# Mutating a nanobody against a DUF1540 protein

The target is a DUF1540 domain-containing protein from Eubacteriales: MANTNLKCSAHNCGYNNSGDCYAGGINVDGKNATTTSSTVCSSFIDKANGEFTNTSSSENCVCTENIKCEAYNCKYNENESCNADQVKINANNASCETFCSK

The starting binder is a nanobody, numbered sequentially along its chain: QVQLQESGGGLVQAGESLRLSCAASGGTSSLHTMGWFRQAPGKEREFVASIILRPGLIYAMDFVKGRFTISRDNSKNTLYLQMNSLKPEDTAVYYCAAGTLYYPPNEPENLDYWGQGTQVTVSS

Here is the predicted structure of the unmutated complex.
């Protein structure tokens, strides 16, 4: 059973395949964010910028421990790690929808 | 510290092939990405291709489509670049690079470790 902790709606990202992220880990920026819209997945690469080929289907998830998060105002942020059960990145500027202000 | 050593460069005729190797040693368990850049005389360093070591996703520039193939040998911590149908415009110093960060690997400032480079010269 696949246990995916990260879902992403930014289908124009080269790492995205059907809502799953194949980056192996992501950064989320938003040092002073108080809302979702002030956060951003800074690992994002527009798929128009090259060719992306996934060579493994069994290692397709980014777990929350592979999320480095600088949104220090998020209640899920613990020492730049994310302790949420699931993280969702939206299609609108690749922002973190899971963000929740302290 | 991670150390990267390139090999396999040289002088070839247009249309020929070369295979570059990059051996990684040291604390390689922390690496997230490995990739290749190139720099022609008087030009900026140019991203060629990289591999996200887990899950093995390959990111490559359009100009290498069908000619260059990036791969690695997990058991030896070695990265390869197979370069076929070489053209004089492929002449450059080719650098192996590796990083521990989750930022995009196509920007040189996002890579932590660099080899010394290997010269590839393609004559017409």
């Amino acid at each position: 059973m696949a246990n995916t902790n990260l879902k992403c709606s930014a289908h124009n990202c080269g790492y995205n395949n059907s809502g799953d992220c194949y980056a192996g880990g992501i950064n989320v920026d938003g040092k002073n964010a108080t809302t979702t819209s002030s956060t951003v997945c800074s690992s994002f690469i527009d798929k128009a910028n090259g060719e992306f080929t996934n060579t493994s289907s069994s290692e397709n998830c980014v777990c929350t421990e592979n999320i480095k998060c600088e949104a220090y105002n998020c209640k899920y942020n613990e020492n730049e790690s994310c302790n949420a059960d699931q993280v969702k990145i939206n299609a609108n500027n690749a922002s973190c929808e899971t963000f929740c202000s302290k | 510290q991670v150390q990267l050593q390139e090999s396999g460069g040289g002088l070839v005729q247009a249309g020929e092939s070369l295979r570059l190797s990059c051996a990684a040693s040291g604390g390689t368990s922390s690496l997230h990405t490995m990739g290749w850049f190139r720099q022609a005389p008087g030009k900026e360093r140019e991203f060629v291709a990289s591999i996200i070591l887990r899950p093995g996703l390959i990111y490559a520039m359009d100009f290498v489509k069908g000619r260059f193939t990036i791969s690695r040998d997990n058991s030896k911590n070695t990265l390869y670049l197979q370069m076929n149908s070489l053209k004089p415009e492929d002449t450059a110093v080719y650098y192996c690079a590796a990083g521990t960060l989750y930022y995009p690997p196509n920007e040189p400032e996002n890579l932590d470790y660099w080899g010394q480079g290997t010269q590839v010269t393609v004559s017409s």

Every structure and outcome here comes from a model's prediction, and none from an experiment.

1. The first candidate makes the mutation P55→A in the binder's CDR2, and the predicted verdict is that it stabilizes binding. The proline rests against target Y22, while the alanine makes a backbone hydrogen bond to target S56. Binder I52 also picks up contact with target A23. Removing proline's ring frees a backbone NH and loosens the loop, which may let it settle against the target. This candidate becomes the parent, the design that the next mutations build on.

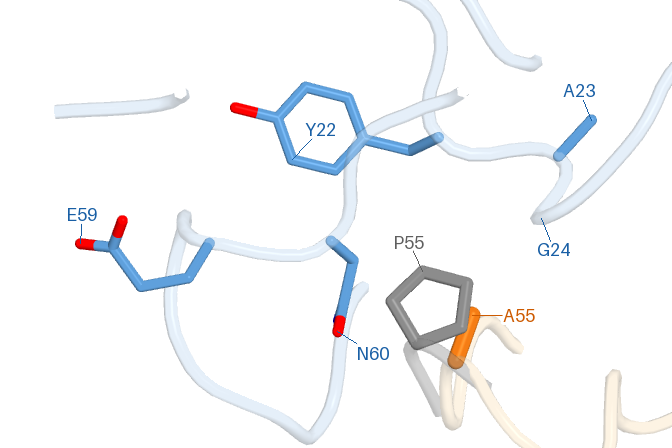
P55→A near target Y22, A23 and G24, with the old side chain in gray, the new one in orange and target residues in blue. Here and below, any dashes link polar atoms that lie close in one sampled model; the text goes by what most predictions agree on, which may be fewer bonds.

2. Y102→G, in CDR3, probably leaves the binder holding the target less tightly. The tyrosine lies across target G25, I26 and N27, and its backbone hydrogen-bonds to target S43. Glycine keeps that bond and adds one to N27, but has no side chain to pack, and binder H32 loses touch with target G24. Backbone bonds seem a poor substitute for the ring. The parent stays.

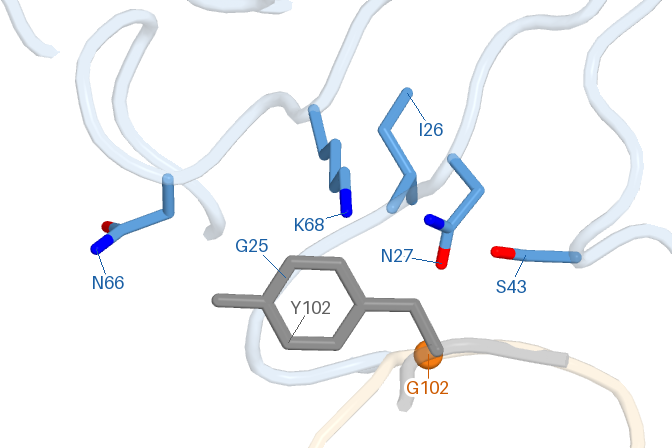
Y102→G beside target G25, I26, N27 and S43.

3. With Y103→W, also in CDR3, the candidate is predicted to fall far short of the parent, and it is dropped. Both rings pack against target N27 and S42, and the binder even gains contacts elsewhere, L57 with target N54 and Y59 with target G50. The contacts don't explain the loss, though tryptophan may be too bulky for this polar patch.

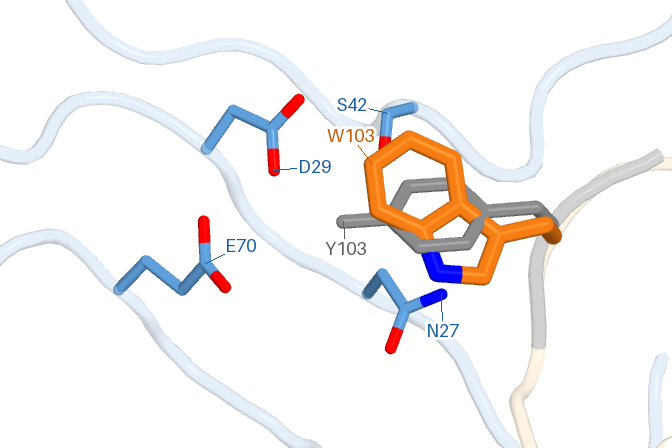
Y103→W near target N27, D29, S42 and E70.

4. P104→D is likely to be very detrimental to binding. In the parent, this CDR3 proline sits against target S43 and I45. With aspartate, the model cannot place the binder reliably, so there are no new contacts to read. Plausibly a charge is unwelcome beside the hydrophobic I45, and the loop misses proline's stiffness. The proline stays.

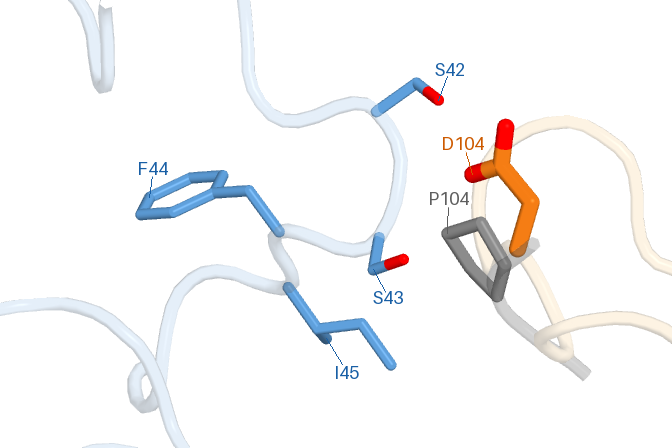
P104→D laid onto the parent's pose, beside target S42, S43, F44 and I45.

5. The next change is Y102→Q, and the computed verdict is destabilizing for binding. Glutamine still packs on target G25 and I26, keeps the backbone bond to S43 and adds a hydrogen bond to the I26 backbone, but no longer packs on N27. Elsewhere, binder R54 meets target G24 while binder L57 leaves target Y22. A flexible polar chain apparently cannot replace a broad, flat ring, and the parent is kept.

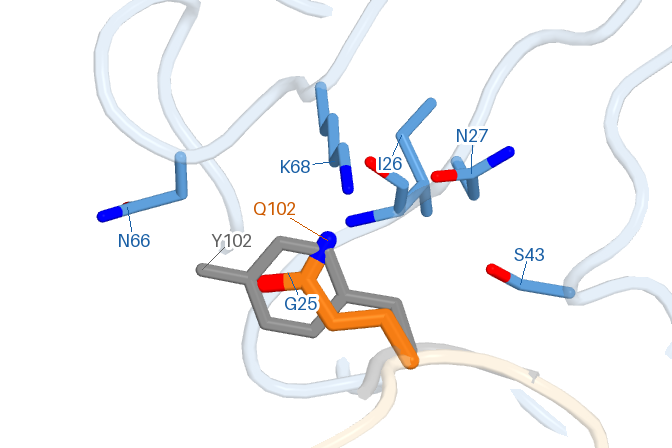
Y102→Q beside target G25, I26, N27 and S43.

6. Together, I58→V in CDR2 and Y103→W probably leave the binder attached much less tightly. Valine preserves the backbone pairing with target T53 but gives up isoleucine's contact with target T55. Tryptophan touches target S42 and no longer N27. Binder A55 also loses its bond to target S56, though new contacts form at target N49, G50 and N54. Y103→W does badly enough alone that this says little about valine. Neither is kept.

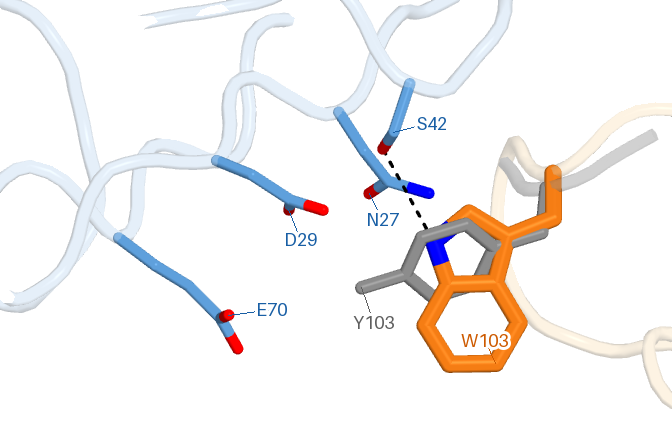
Y103→W near target N27, D29, S42 and E70.

7. Set against the parent, Y102→P underperforms by a wide predicted margin. Proline retains the packing on target G25 and I26 and the backbone bond to S43, but misses N27. Binder H32 also comes away from target G24, and binder Y103 from target S42. Beyond removing the aromatic ring, proline may bend the loop and disturb its neighbor. The tyrosine remains.

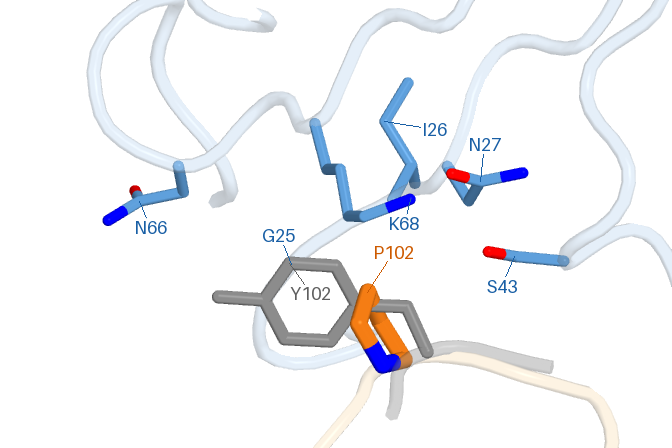
Y102→P beside target G25, I26, N27 and S43.

8. The CDR2 pair R54→K and A55→V is likely neutral for binding. The arginine only grazes target N66, whereas lysine hydrogen-bonds to it. Valine keeps the backbone bond to target S56 and adds packing on target N60. Either these extra contacts are worth little or the mutations offset each other. The parent is unchanged.

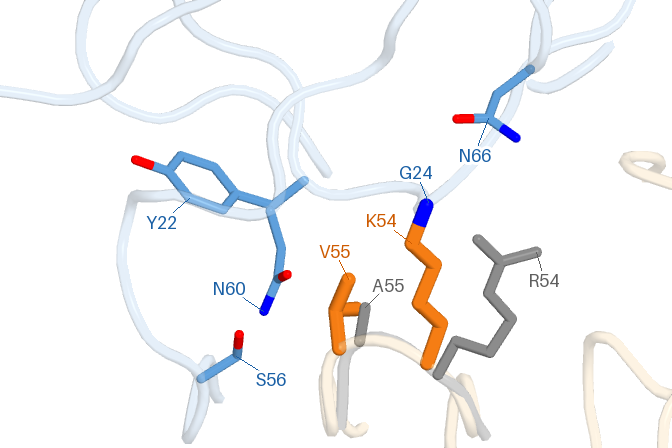
R54→K and A55→V near target Y22, S56, N60 and N66.

9. This candidate combines I58→T and Y59→H in CDR2, and is predicted to stabilize binding. Threonine keeps the backbone pairing with target T53 and sheds the packing on T55. Like the tyrosine, histidine bonds to the target's N49 backbone and touches F52, but it trades I45 for packing on N49 and G50. Binder N106 now meets I45 instead. Binder R54 gains a bond to target N66 and binder L57 reaches target N54, while binder G56 loses its bond to T55.

Threonine suits an extended backbone, and the smaller ring may fit the target's N49–G50 loop better, but neither can be credited alone. Both carry forward in the new parent.

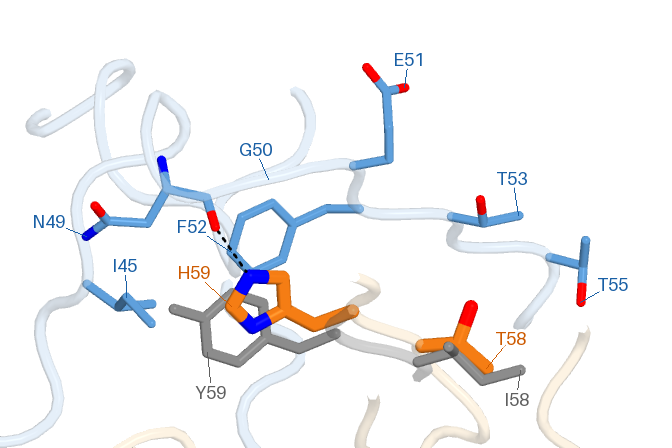
I58→T and Y59→H near target I45, N49, G50, F52, T53 and T55.

10. H32→N in CDR1, with R54→V in CDR2, probably leaves the binder gripping the target more tightly. In this parent the histidine has no stable contact, while asparagine hydrogen-bonds to the target's A23 backbone. The arginine packs on target G24 and bonds to N66 and the backbones of G24 and C61, yet valine merely brushes G24 and N60. A short amide may be better placed, or a long charged chain may be costly to pin down; the pair doesn't tell us which. This becomes the parent.

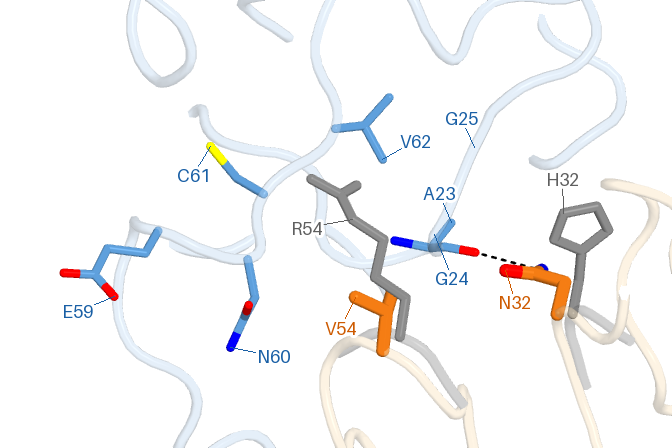
H32→N and R54→V near target A23, G24, N60 and C61.

11. A candidate with Y102→M and Y103→W trails the parent badly in predicted binding. Methionine holds on to target G25, I26 and S43, but lacks the packing on N27 and K68 that tyrosine has in this parent. Tryptophan still lies against target N27, without tyrosine's hydrogen bond to it or the contact with S42. Given the earlier result for Y103→W, methionine's share of the loss is unclear. Both are discarded.

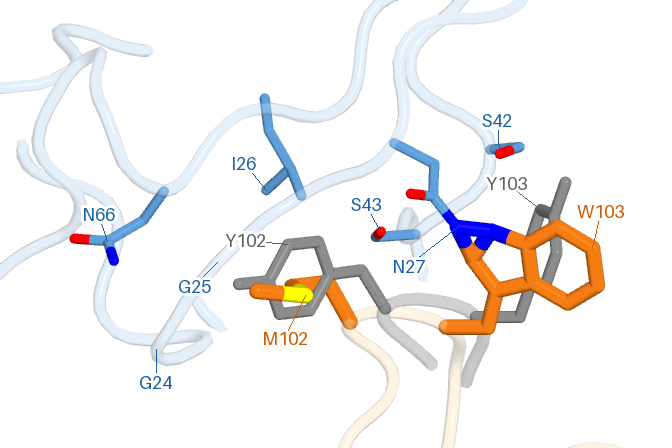
Y102→M and Y103→W near target G25, I26, N27, S42 and S43.

12. V54→A with P104→N is likely to hurt binding badly. Alanine loses what little contact the valine has. Asparagine only skims target S42 and S43, where proline packs on S43 and I45, and binder P105 takes up contact with I45. Binder Y103 loses its hydrogen bond to target N27, and binder H59 its packing on target N49. The earlier aspartate makes position 104 the likelier cause, though it isn't isolated here. The parent stands.

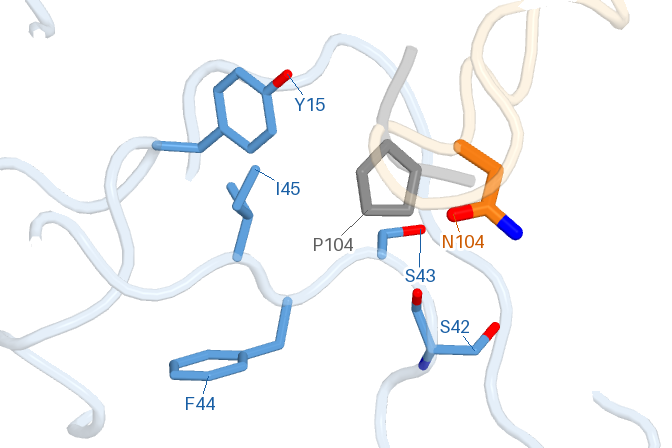
P104→N beside target S42, S43, F44 and I45.

13. For Y103→H, the predicted verdict is neutral for binding. Histidine packs on target N27 and S42 as tyrosine does, and its hydrogen bond goes to S42 instead of N27. Read alongside tryptophan, this suggests the site takes a single ring with a polar group more readily than a larger fused one. With no gain, the parent keeps its tyrosine.

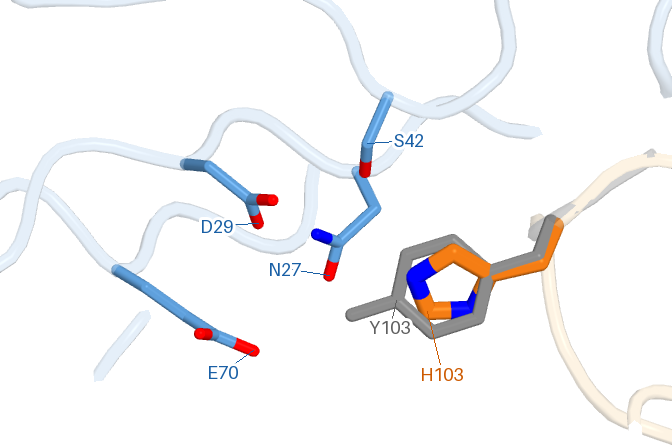
Y103→H near target N27, D29, S42 and E70.

14. I52→W and H59→L, both in CDR2, probably leave the binder much more loosely bound. Tryptophan touches target Y15 and A23, as isoleucine does. Leucine keeps target G50 and F52 but loses the packing and hydrogen bond at N49. Binder N32, A55 and Y102 lose their respective contacts with target A23, Y22 and K68, although binder G56 and L57 gain target T55 and F52. Crowding at 52, the lost bond at 59 or both could be responsible. Neither carries forward.

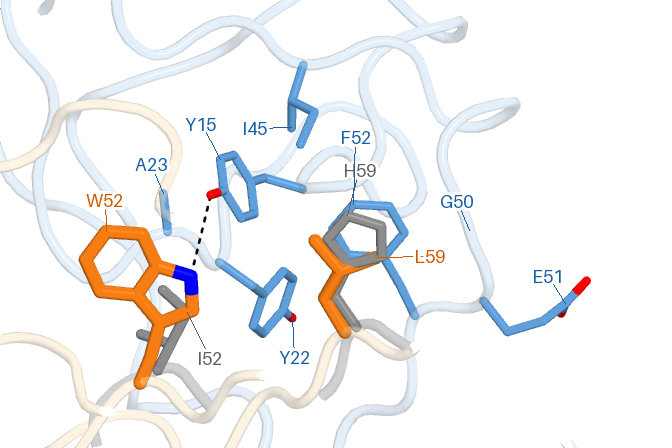
I52→W and H59→L near target Y15, A23, G50 and F52.

15. Compared with the parent, A55→V plus T58→I is expected to underperform. Valine keeps the backbone bond to target S56 but packs on N60 in place of Y22. Isoleucine, the original residue at 58, pairs with the target's T53 backbone just as threonine does. Losing Y22 may matter, but valine was also part of a neutral pair earlier, so the cause stays open. The parent is retained.

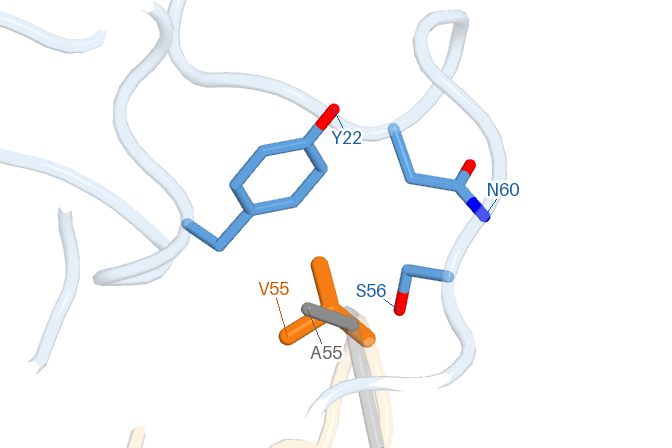
A55→V near target Y22, S56 and N60.

16. Y102→I is likely to be strongly detrimental to binding. Isoleucine maintains the packing on target G25 and I26 and the backbone bond to S43, but does not extend to N27 or K68. Hydrophobicity alone seems insufficient here, and a branched chain presumably lies less well than a flat ring over a glycine's exposed backbone. The mutation is set aside.

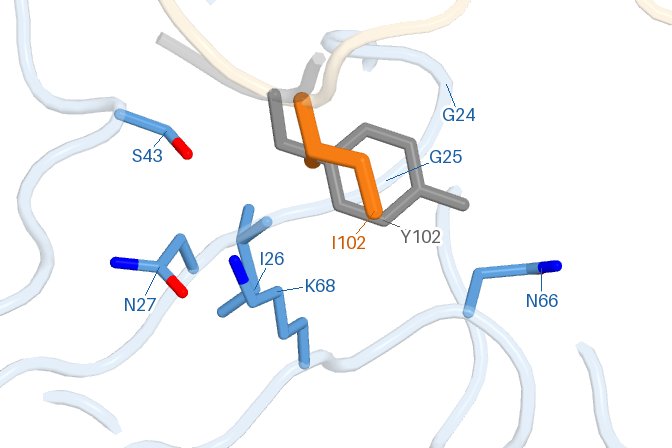
Y102→I beside target G25, I26, N27, S43 and K68.

17. The change is I52→L, and the modelled verdict is strongly destabilizing for binding. Both isomers pack on target Y15 and A23. Yet binder N32 loses its bond to A23, binder A55 leaves target Y22 and binder Y102 leaves target K68, while binder L57 gains target F52. The same losses appear in the candidate with tryptophan here, suggesting that the exact shape at 52 helps seat the surrounding loops. Isoleucine stays.

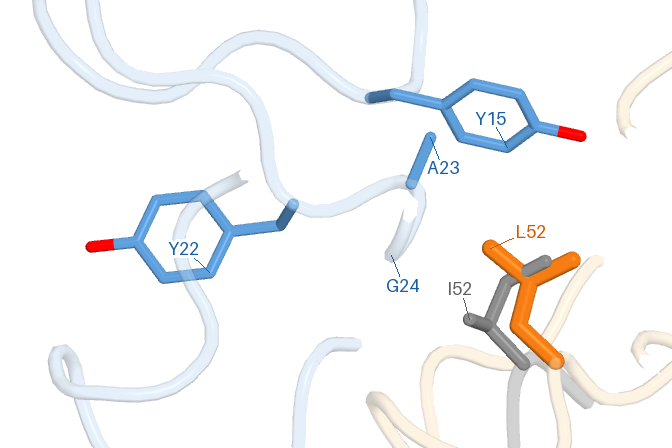
I52→L beside target Y15, Y22, A23 and G24.

18. I52→V with Y102→I probably leaves the binder holding on far less tightly. The shorter valine touches target A23 but no longer Y15. Isoleucine at 102 keeps target G25, I26, S43 and this time N27, but misses K68, and binder V54 gains packing on target N60. Y102→I is already very costly alone, so valine's effect cannot be separated out. The parent holds.

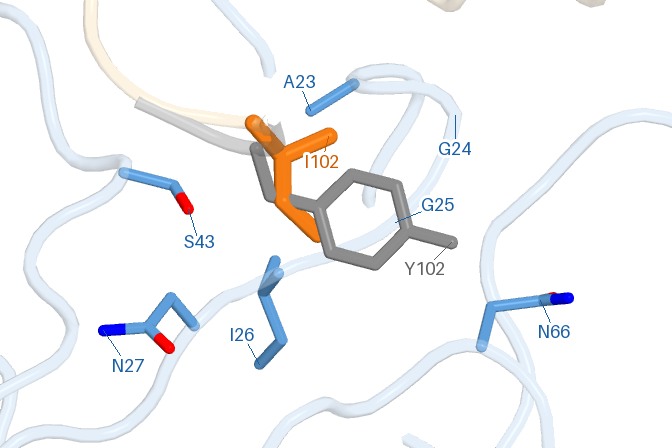
Y102→I beside target G25, I26, N27 and S43.

19. Pairing I52→R with P104→I puts the candidate far behind the parent in predicted binding. The parent's contacts, I52 with target Y15 and A23 and P104 with target S43 and I45, cannot be compared because the model finds no dependable arrangement for the new complex. A long charged chain in a snug hydrophobic spot could be the cause, as could the loss of proline's rigidity. Neither mutation is adopted.

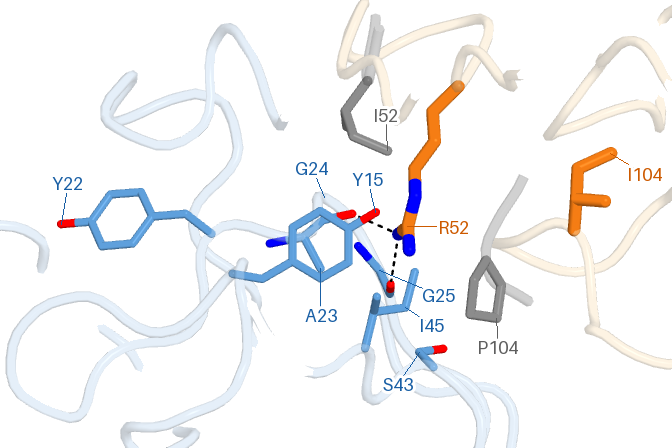
I52→R and P104→I near target Y15, A23, S43 and I45.

The best design overall is candidate 10, which carries H32→N, R54→V, P55→A, I58→T and Y59→H. It is predicted to bind far better than the starting nanobody, and its interface is modelled with confidence.

Its sequence is: QVQLQESGGGLVQAGESLRLSCAASGGTSSLNTMGWFRQAPGKEREFVASIILVAGLTHAMDFVKGRFTISRDNSKNTLYLQMNSLKPEDTAVYYCAAGTLYYPPNEPENLDYWGQGTQVTVSS

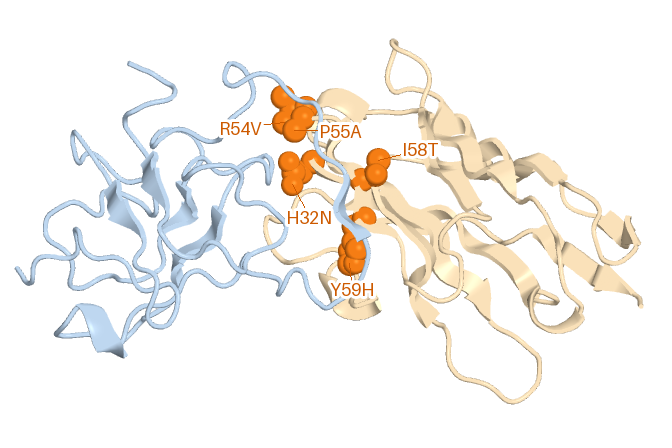
The whole final complex, with the target in pale blue, the binder in pale orange and the side chains that differ from the start as orange spheres.

So what does this target want from a binder? In CDR3, the predictions favor tyrosine at 102, spread over target G25, I26, N27 and K68 with its backbone bonded to S43. At binder position 103 they favor a single polar ring, tyrosine or histidine, against target N27 and S42. At 104 they favor proline against target S43 and I45.

In CDR2, they favor isoleucine at 52, fitted against target Y15 and A23, and alanine over proline at 55, beside target Y22 and S56. Binder T58 and framework A60 pair backbone to backbone with the target strand at T53 and E51, with binder L57 packing on target Y15 and N54, and binder K65 on E51. Small polar side chains appear to suit the target's exposed backbone, with binder N32 bonding to A23 and binder H59 to N49. Those two, like T58 and V54, are supported only as members of pairs.

The predictions argue against replacing binder Y102 with small, flexible or aliphatic residues, against tryptophan at 103, against giving up the proline at 104, especially for aspartate, and against even the modest step to leucine at 52. On this surface, they seem to reward the shape of a few well-seated side chains more than added bulk or extra hydrogen bonds.